The starting design was a 72-residue minibinder that sat along an exposed strand and a neighbouring helix of its target, UDP-glucose 4-epimerase from Paraburkholderia.

Target sequence, possibly a single domain of the protein: MTLKGTVDSDTWIVEAVTSPAPQGGFSCHIAIRQRAPEQAVCHAFDHHRTFVTETAAMLDGLREGMLWIDLMNRHAFHVQR

Starting binder: SNNYRSALIRDSPNEASAIVVMTLGGEPTYYRVTFTYDEDDDVEEVTMKRVSEADVNLGKVVPFEDLDLLLQ

Folding the sequences together gives this model.
């Protein structure tokens, strides 16, 4: 039993999949990749919390993926030693 | 308001959508979120696609953190 989610932007795609957690509730795995043609996965992680509902897990997983993209975009424009 | 349920628009028997706002770093970004339901009326897929703020009816926008309430 899984819920799939995606966020499609111009440069990045966030993909998320939920699954039941062993202790009860639901967890979410998030993968972030570049758009075609390469479609390389750049970052992947499990959400650090579990949730009562599958949709709560999915929505917060997508939010965390978008947060990662926002942080990456900020650092990509600020070249530091 | 008590109109969050009216913010979710039924596009077909299997799909509903809403416009949500997500604020990251103080900047609002707007998405059309589409929920796809299976035969048991459980959500099986969520997709989000960025939309222009100019095309958004602000009276119907749901904060992203409240989106789960629409699925009650």
């Amino acid at each position: 039993m899984t819920l799939k989610g995606t966020v499609d932007s111009d440069t990045w795609i966030v993909e998320a999949v939920t699954s039941p957690a062993p202790q009860g509730g639901f967890s979410c795995h998030i993968a972030i990749r570049q758009r075609a043609p390469e479609q390389a996965v750049c970052h992947a992680f499990d959400h650090h919390r579990t949730f009562v509902t599958e949709t709560a897990a999915m929505l917060d997983g997508l939010r965390e993926g978008m947060l990662w993209i926002d942080l990456m975009n900020r650092h990509a424009f600020h070249v530091q030693r | 308001s008590n109109n969050y349920r009216s913010a979710l628009i039924r596009d077909s028997p299997n799909e509903a959508s809403a416009i949500v706002v997500m604020t990251l770093g103080g900047e609002p970004t707007y998405y059309r979120v589409t929920f796809t339901y299976d035969e048991d009326d459980d959500v099986e897929e969520v997709t989000m696609k960025r939309v222009s703020e100019a095309d958004v009816n602000l009276g119907k926008v749901v904060p992203f953190e409240d989106l789960d309430l629409l699925l009650q």

All structures here were modelled, so every effect on binding is a prediction rather than a measurement.

The binder's fourth strand paired with the target's strand, with backbone hydrogen bonds running from binder E44, V46 and M48 to target K4, T6 and D8. The binder's second helix laid F64, L67, D68 and L71 along target T55, A56, L59 and R63, while binder V43 bridged target L3 and T55. Farther along the target helix, binder M22, L24 and Y31 gathered around target M66.

Each variant was made from the best design so far, called the template, and compared with it. Mutations always refer to the binder.

With S1D/E27R/D68E, the binder was predicted to bind much as before. Binder positions 1 and 27 made no steady contact. The longer glutamate at 68 gave up the hydrogen bond to target T55, stayed against A56 and reached L59, perhaps an even trade. The template stayed.

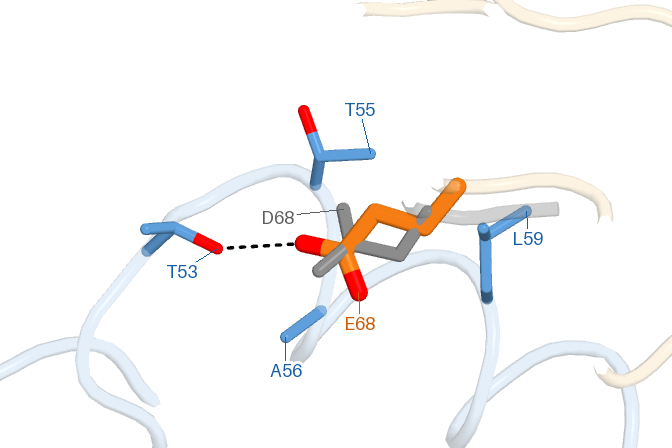
D68E beside target T53, T55, A56 and L59, with the old side chain gray, the new one orange and target residues blue. In every panel, a dashed line is a polar contact in that particular model; the text follows the consensus of the predictions, so the two can differ.

Grafting L24Y/E44Q/M48H onto the template greatly loosened its predicted grip. Binder L24 had rested against target M66, L67 and D70, and binder M48 against target V7, but the variant could not be placed reliably. A polar histidine in the strand pairing or a bulky tyrosine against the helix may have fitted poorly.

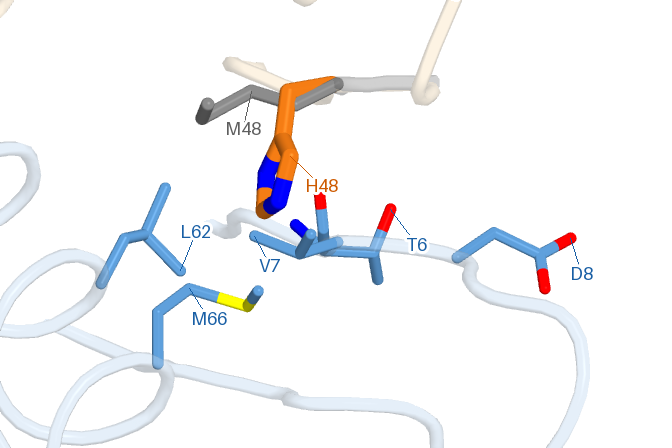
M48H, overlaid on the template's pose, with target T6, V7, D8, L62 and M66.

Where L24Q/V43I/V46L was made, computed affinity was roughly preserved. Glutamine at 24 still lay against target M66 and L67, though no longer D70. Isoleucine at 43 lost target T55, and leucine at 46 lost target L3 and M58 but kept its backbone hydrogen bonds. The intact strand pairing may explain the tolerance. None of these mutations was kept.

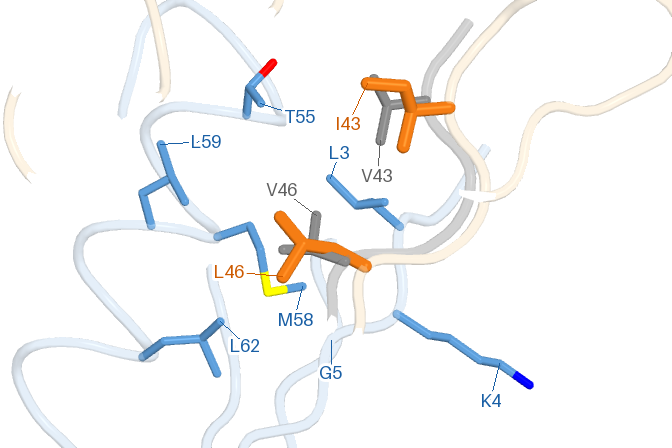
V46L and V43I with target L3, K4, G5, T55, M58, L59 and L62.

Next to the template, the G25L/E45V/R50M variant was predicted to bind worse. The new loop leucine reached target L67, D70 and R74, but binder L24 lost its own hold on the first two. Positions 45 and 50 stayed peripheral. The leucine may have displaced its neighbour, or the loop may have needed glycine's flexibility.

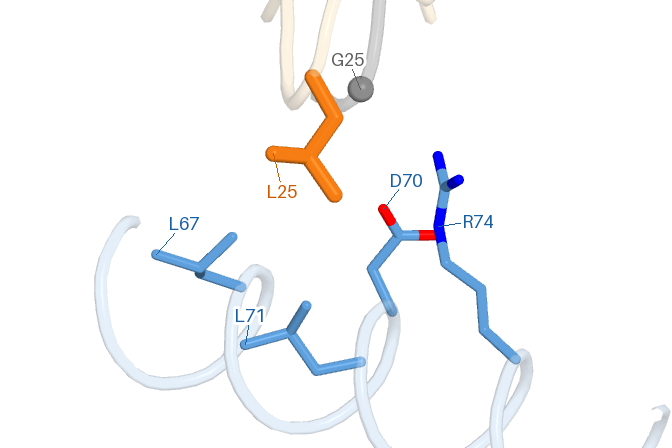
G25L with target L67, D70, L71 and R74.

E44W/E45Y/K60E pushed modelled binding downward. Tryptophan at 44 met target M1 and added a backbone hydrogen bond to T2, while tyrosine at 45 leaned on target K4, which glutamate had only grazed. Position 60 stayed out of contact. These gains do not explain the decline, though removing two negative charges near a target lysine might have contributed.

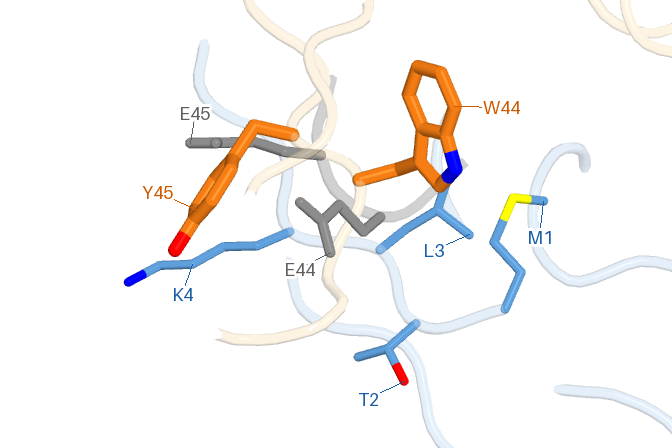
E44W and E45Y with target M1, T2, L3 and K4.

With Y31M/V43F/K49F, the binder was expected to bind less avidly. Methionine at 31 kept target M66 but lost V7, phenylalanine at 43 kept target L3 but lost T55, and phenylalanine at 49 settled against target D8. Binder E44 also lost its backbone bond to target K4, suggesting that added bulk had pried at that end of the pairing.

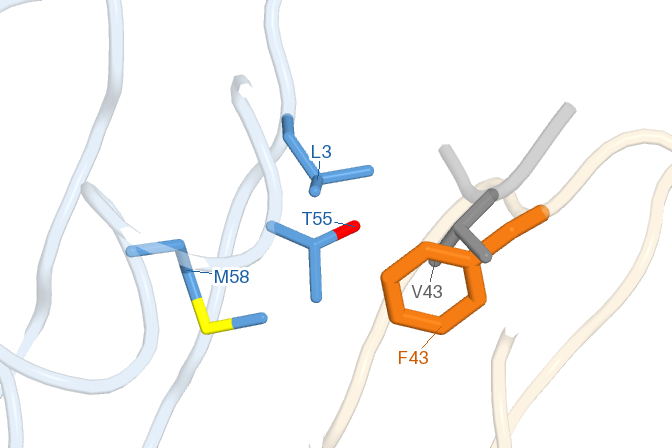
V43F with target L3, T55 and M58.

Grafting R50Q/F64Y onto the template improved its predicted grip. Tyrosine kept phenylalanine's contacts with target L59 and R63 and added a hydrogen bond to the backbone of L59. Glutamine at 50, like arginine before it, only brushed the end of the target strand. A hydroxyl that found a partner without disturbing the ring is a plausible explanation, although neither mutation was tested alone. This variant became the template.

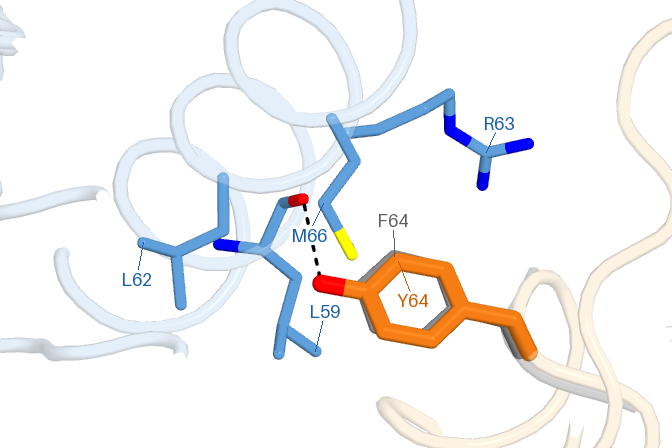
F64Y with target L59, L62, R63 and M66.

Where M22L/Y31L/T47R was made, computed affinity climbed. Leucine at 22 met target R63 and M66 as methionine had, leucine at 31 kept target M66 but released V7, and position 47 still only grazed target T6. Binder V43 and V46 lost target L3. The gain thus came without new contacts; perhaps the leucines fitted more snugly around target M66. All three mutations were carried forward.

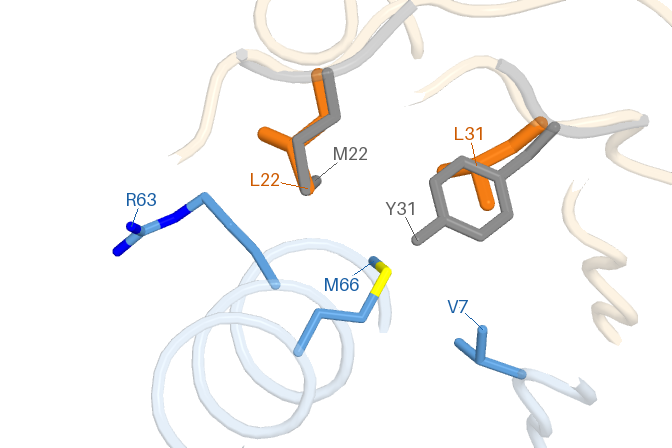
M22L and Y31L with target V7, R63 and M66.

Next to this template, the E45D/V46H/L67N variant was predicted to bind far worse. No dependable bound arrangement emerged. Binder V46 had covered target M58, and binder L67 had covered target L59. Polar replacements at both probably left those hydrophobic residues without suitable partners, and aspartate at 45, a poor strand former, may have added to the damage.

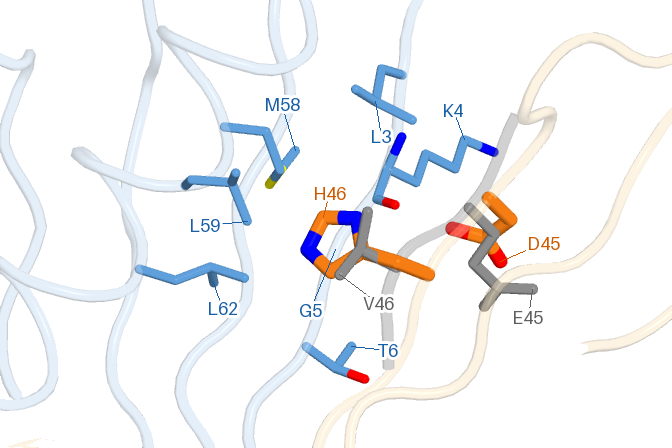
V46H and E45D, overlaid on the template's pose, with target L3 through T6, M58, L59 and L62.

L31Y/Y64F/D68E moved modelled binding essentially nowhere. Tyrosine at 31 regained target V7, phenylalanine at 64 lost the hydrogen bond to target L59, and glutamate at 68 bonded to target T53 while touching A56 and L59. Either the gains offset the losses, or the hydroxyl at 64 and leucine at 31 mattered little. The template was retained.

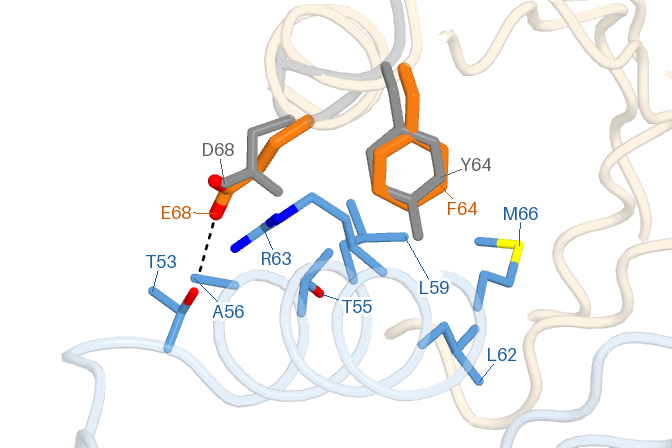
Y64F and D68E with target T53, T55, A56, L59, L62, R63 and M66.

With R47T/N57D/K60E, the binder was expected to bind about as before. Threonine skimmed target T6 as arginine had, and loop positions 57 and 60 stayed off the interface. Arginine at 47 therefore seemed dispensable, although it remained in the unchanged template.

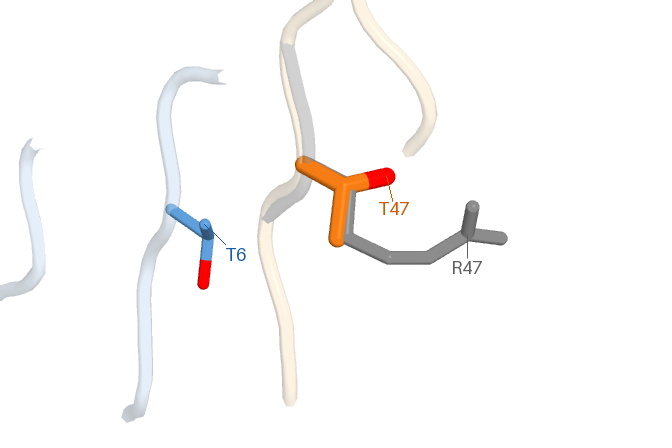
R47T with target T6.

Grafting E45S/R47K/Y64W onto the template loosened its predicted grip. Tryptophan added target L62 to the ring's contacts but lacked the hydrogen bond to L59. Positions 45 and 47 stayed marginal, while binder E44 lost its backbone bond to target K4. Since phenylalanine at 64 had been tolerated without a hydrogen bond, ring size or the frayed strand pairing seemed likelier causes than the missing hydroxyl.

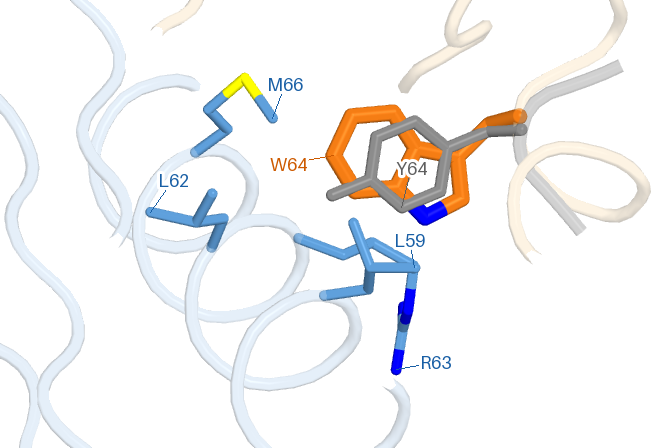
Y64W with target L59, L62, R63 and M66.

Where V20A/E27R/T36V was made, computed affinity rose. Positions 20 and 36 had no lasting target contact, and position 27 only brushed target R74 before and after, so the contacts do not explain the gain. E27R had already appeared in a neutral variant. A subtle adjustment of the binder's own sheet is possible. All three mutations entered the template.

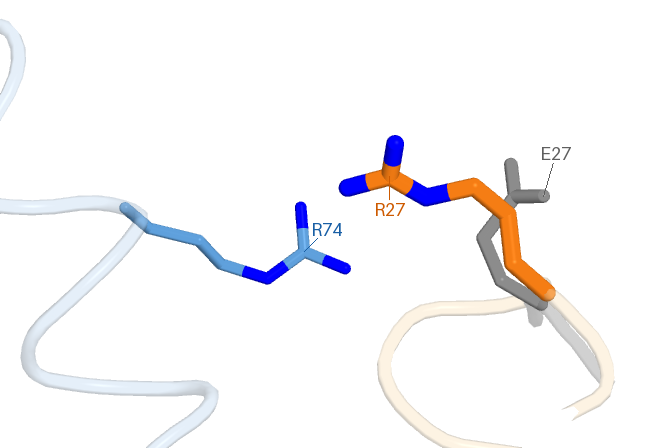
E27R with target R74.

Next to the new template, the N3D/E53K variant was predicted to bind about equally well. Neither position, one in the binder's first helix and one in a loop, engaged the target before or after, which probably explains why their charges mattered little. Neither mutation was kept.

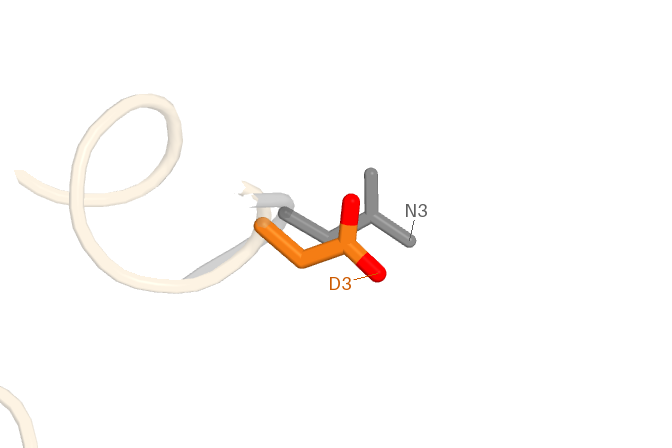
N3D, with no target residue near enough to draw.

V43N/L71H pushed modelled binding sharply downward. Binder V43 and L71 had both rested against target T55. Asparagine lost that contact, whereas histidine kept it and added a hydrogen bond. The new bond apparently could not make up for replacing two hydrophobic side chains, perhaps because polar groups must shed water to enter an interface.

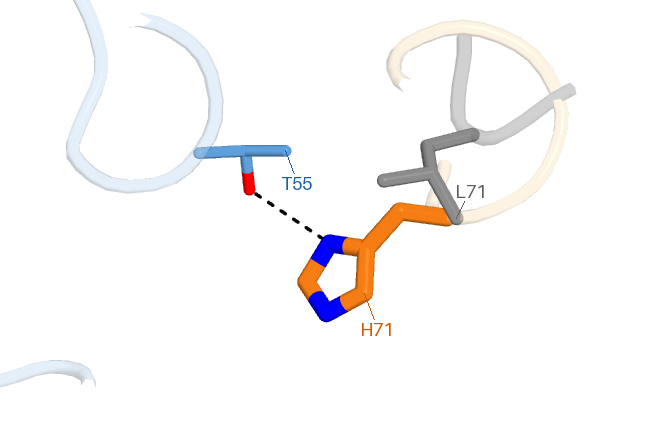
L71H with target T55.

With D11E/Y37F/K60A, the binder was expected to bind much as it had. None of these positions held the target in either form. Binder V43 slipped away from target T55 at no evident cost, hinting that this contact alone was not decisive. The template stayed.

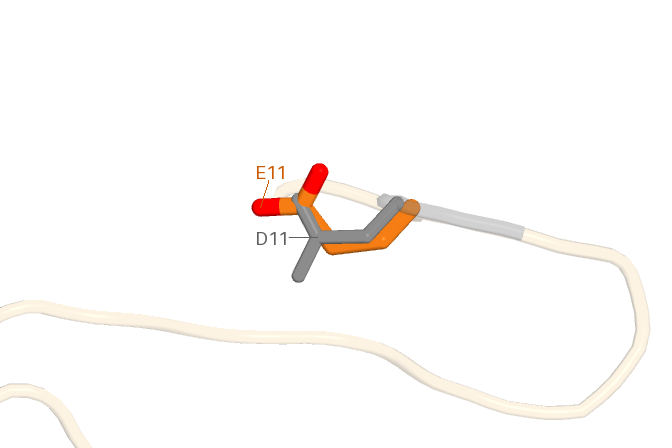
D11E, with no target residue within drawing range.

Grafting E45Q/V46T/M48Y onto the template severely weakened its predicted grip. Threonine at 46 retained valine's contacts but brought a hydroxyl near hydrophobic target M58. Tyrosine at 48 touched target T6 and L59 as well as V7 and L62. Meanwhile, binder E44 and Q50 lost their backbone bonds to target K4 and D8. The large ring may have acted as a wedge, opening both ends of the pairing, though its effect was not isolated.

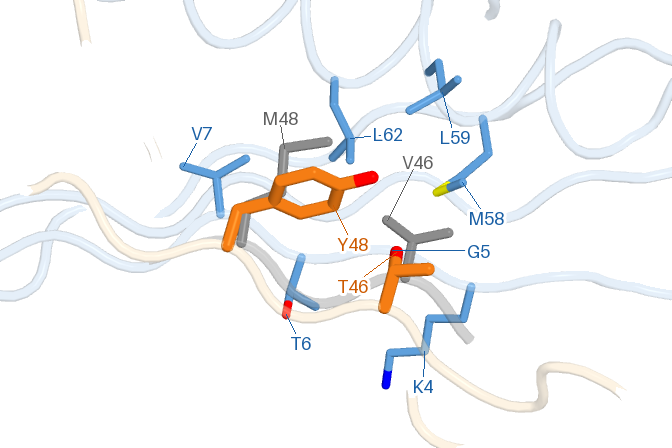
M48Y and V46T with target K4 through V7, M58, L59 and L62.

Where Y4P/N14T was made, computed affinity held about steady. Both positions lay away from the target, and proline may have been tolerated because it fell near the start of a helix. Binder D68 gained a hydrogen bond to target T55 and contact with L59, without evident benefit. The mutations were not adopted.

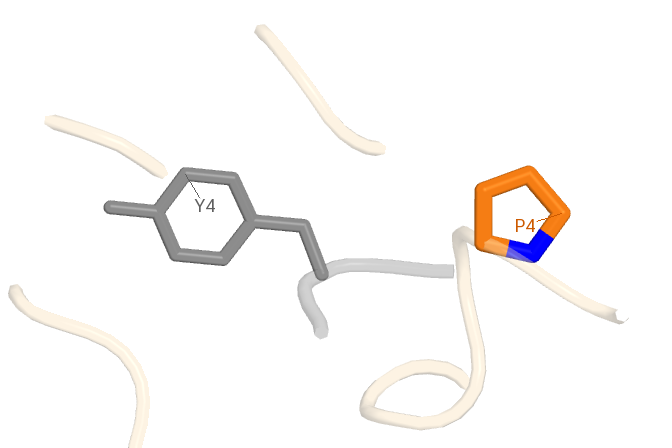
Y4P, with the old binder overlaid on the new pose and no target residue close enough to show.

Next to the template, the S6D/E65S/D66L variant was predicted to bind about equally well. None of the three sites made steady target contact, although 65 and 66 belonged to the binder's interface helix. Binder V46 regained target L3, and binder D68 engaged target T55 and L59, again to no clear advantage. The template stood.

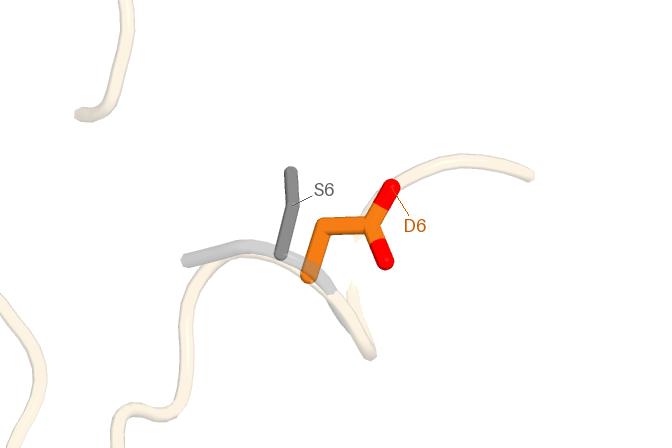
S6D, with no target residue near enough to appear.

The best design overall therefore combined R50Q/F64Y, M22L/Y31L/T47R and V20A/E27R/T36V. It was predicted to bind far better than the starting design, with a confidently modelled interface.

Final binder: SNNYRSALIRDSPNEASAIAVLTLGGRPTYLRVTFVYDEDDDVEEVRMKQVSEADVNLGKVVPYEDLDLLLQ

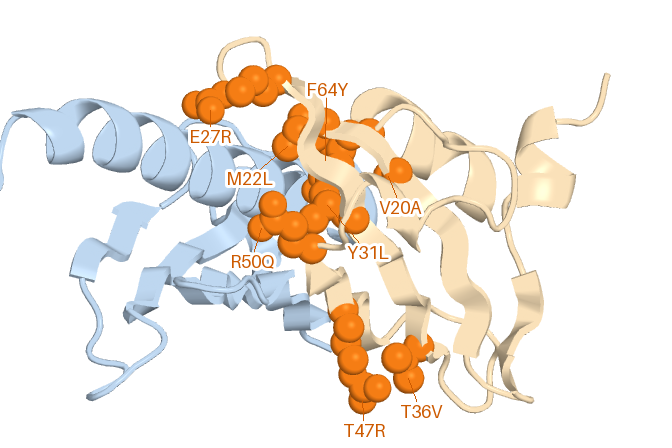
The final complex, with the target pale blue, the binder pale orange and side chains that differ from the start as orange spheres.

Against this target, the predictions favored an unbroken strand pairing from binder positions 44, 46, 48 and 50 to target K4, T6 and D8. The side chains that suited it were hydrophobic and moderate in size: valine or leucine at 46, near target M58, and methionine at 48, against target V7 and L62.

Along the target helix, they favored leucines at binder 22, 24 and 31 around target M66, with some latitude at 24 and 31, and glycine at 25, whose backbone bonded to target R74 in the final model. Tyrosine or phenylalanine suited binder 64, against target L59, R63 and M66. Aliphatic residues suited binder 67, over target L59, and binder 43 and 71, around target T55.

Because mutations came in groups, the cautions are inferences. The predictions argued against polar replacements at binder 43, 46, 48, 67 and 71, against crowding the paired strand with aromatic rings, and against extra bulk at 25 or 64. They favored preserving the backbone pairing and its hydrophobic surroundings over simply adding contacts.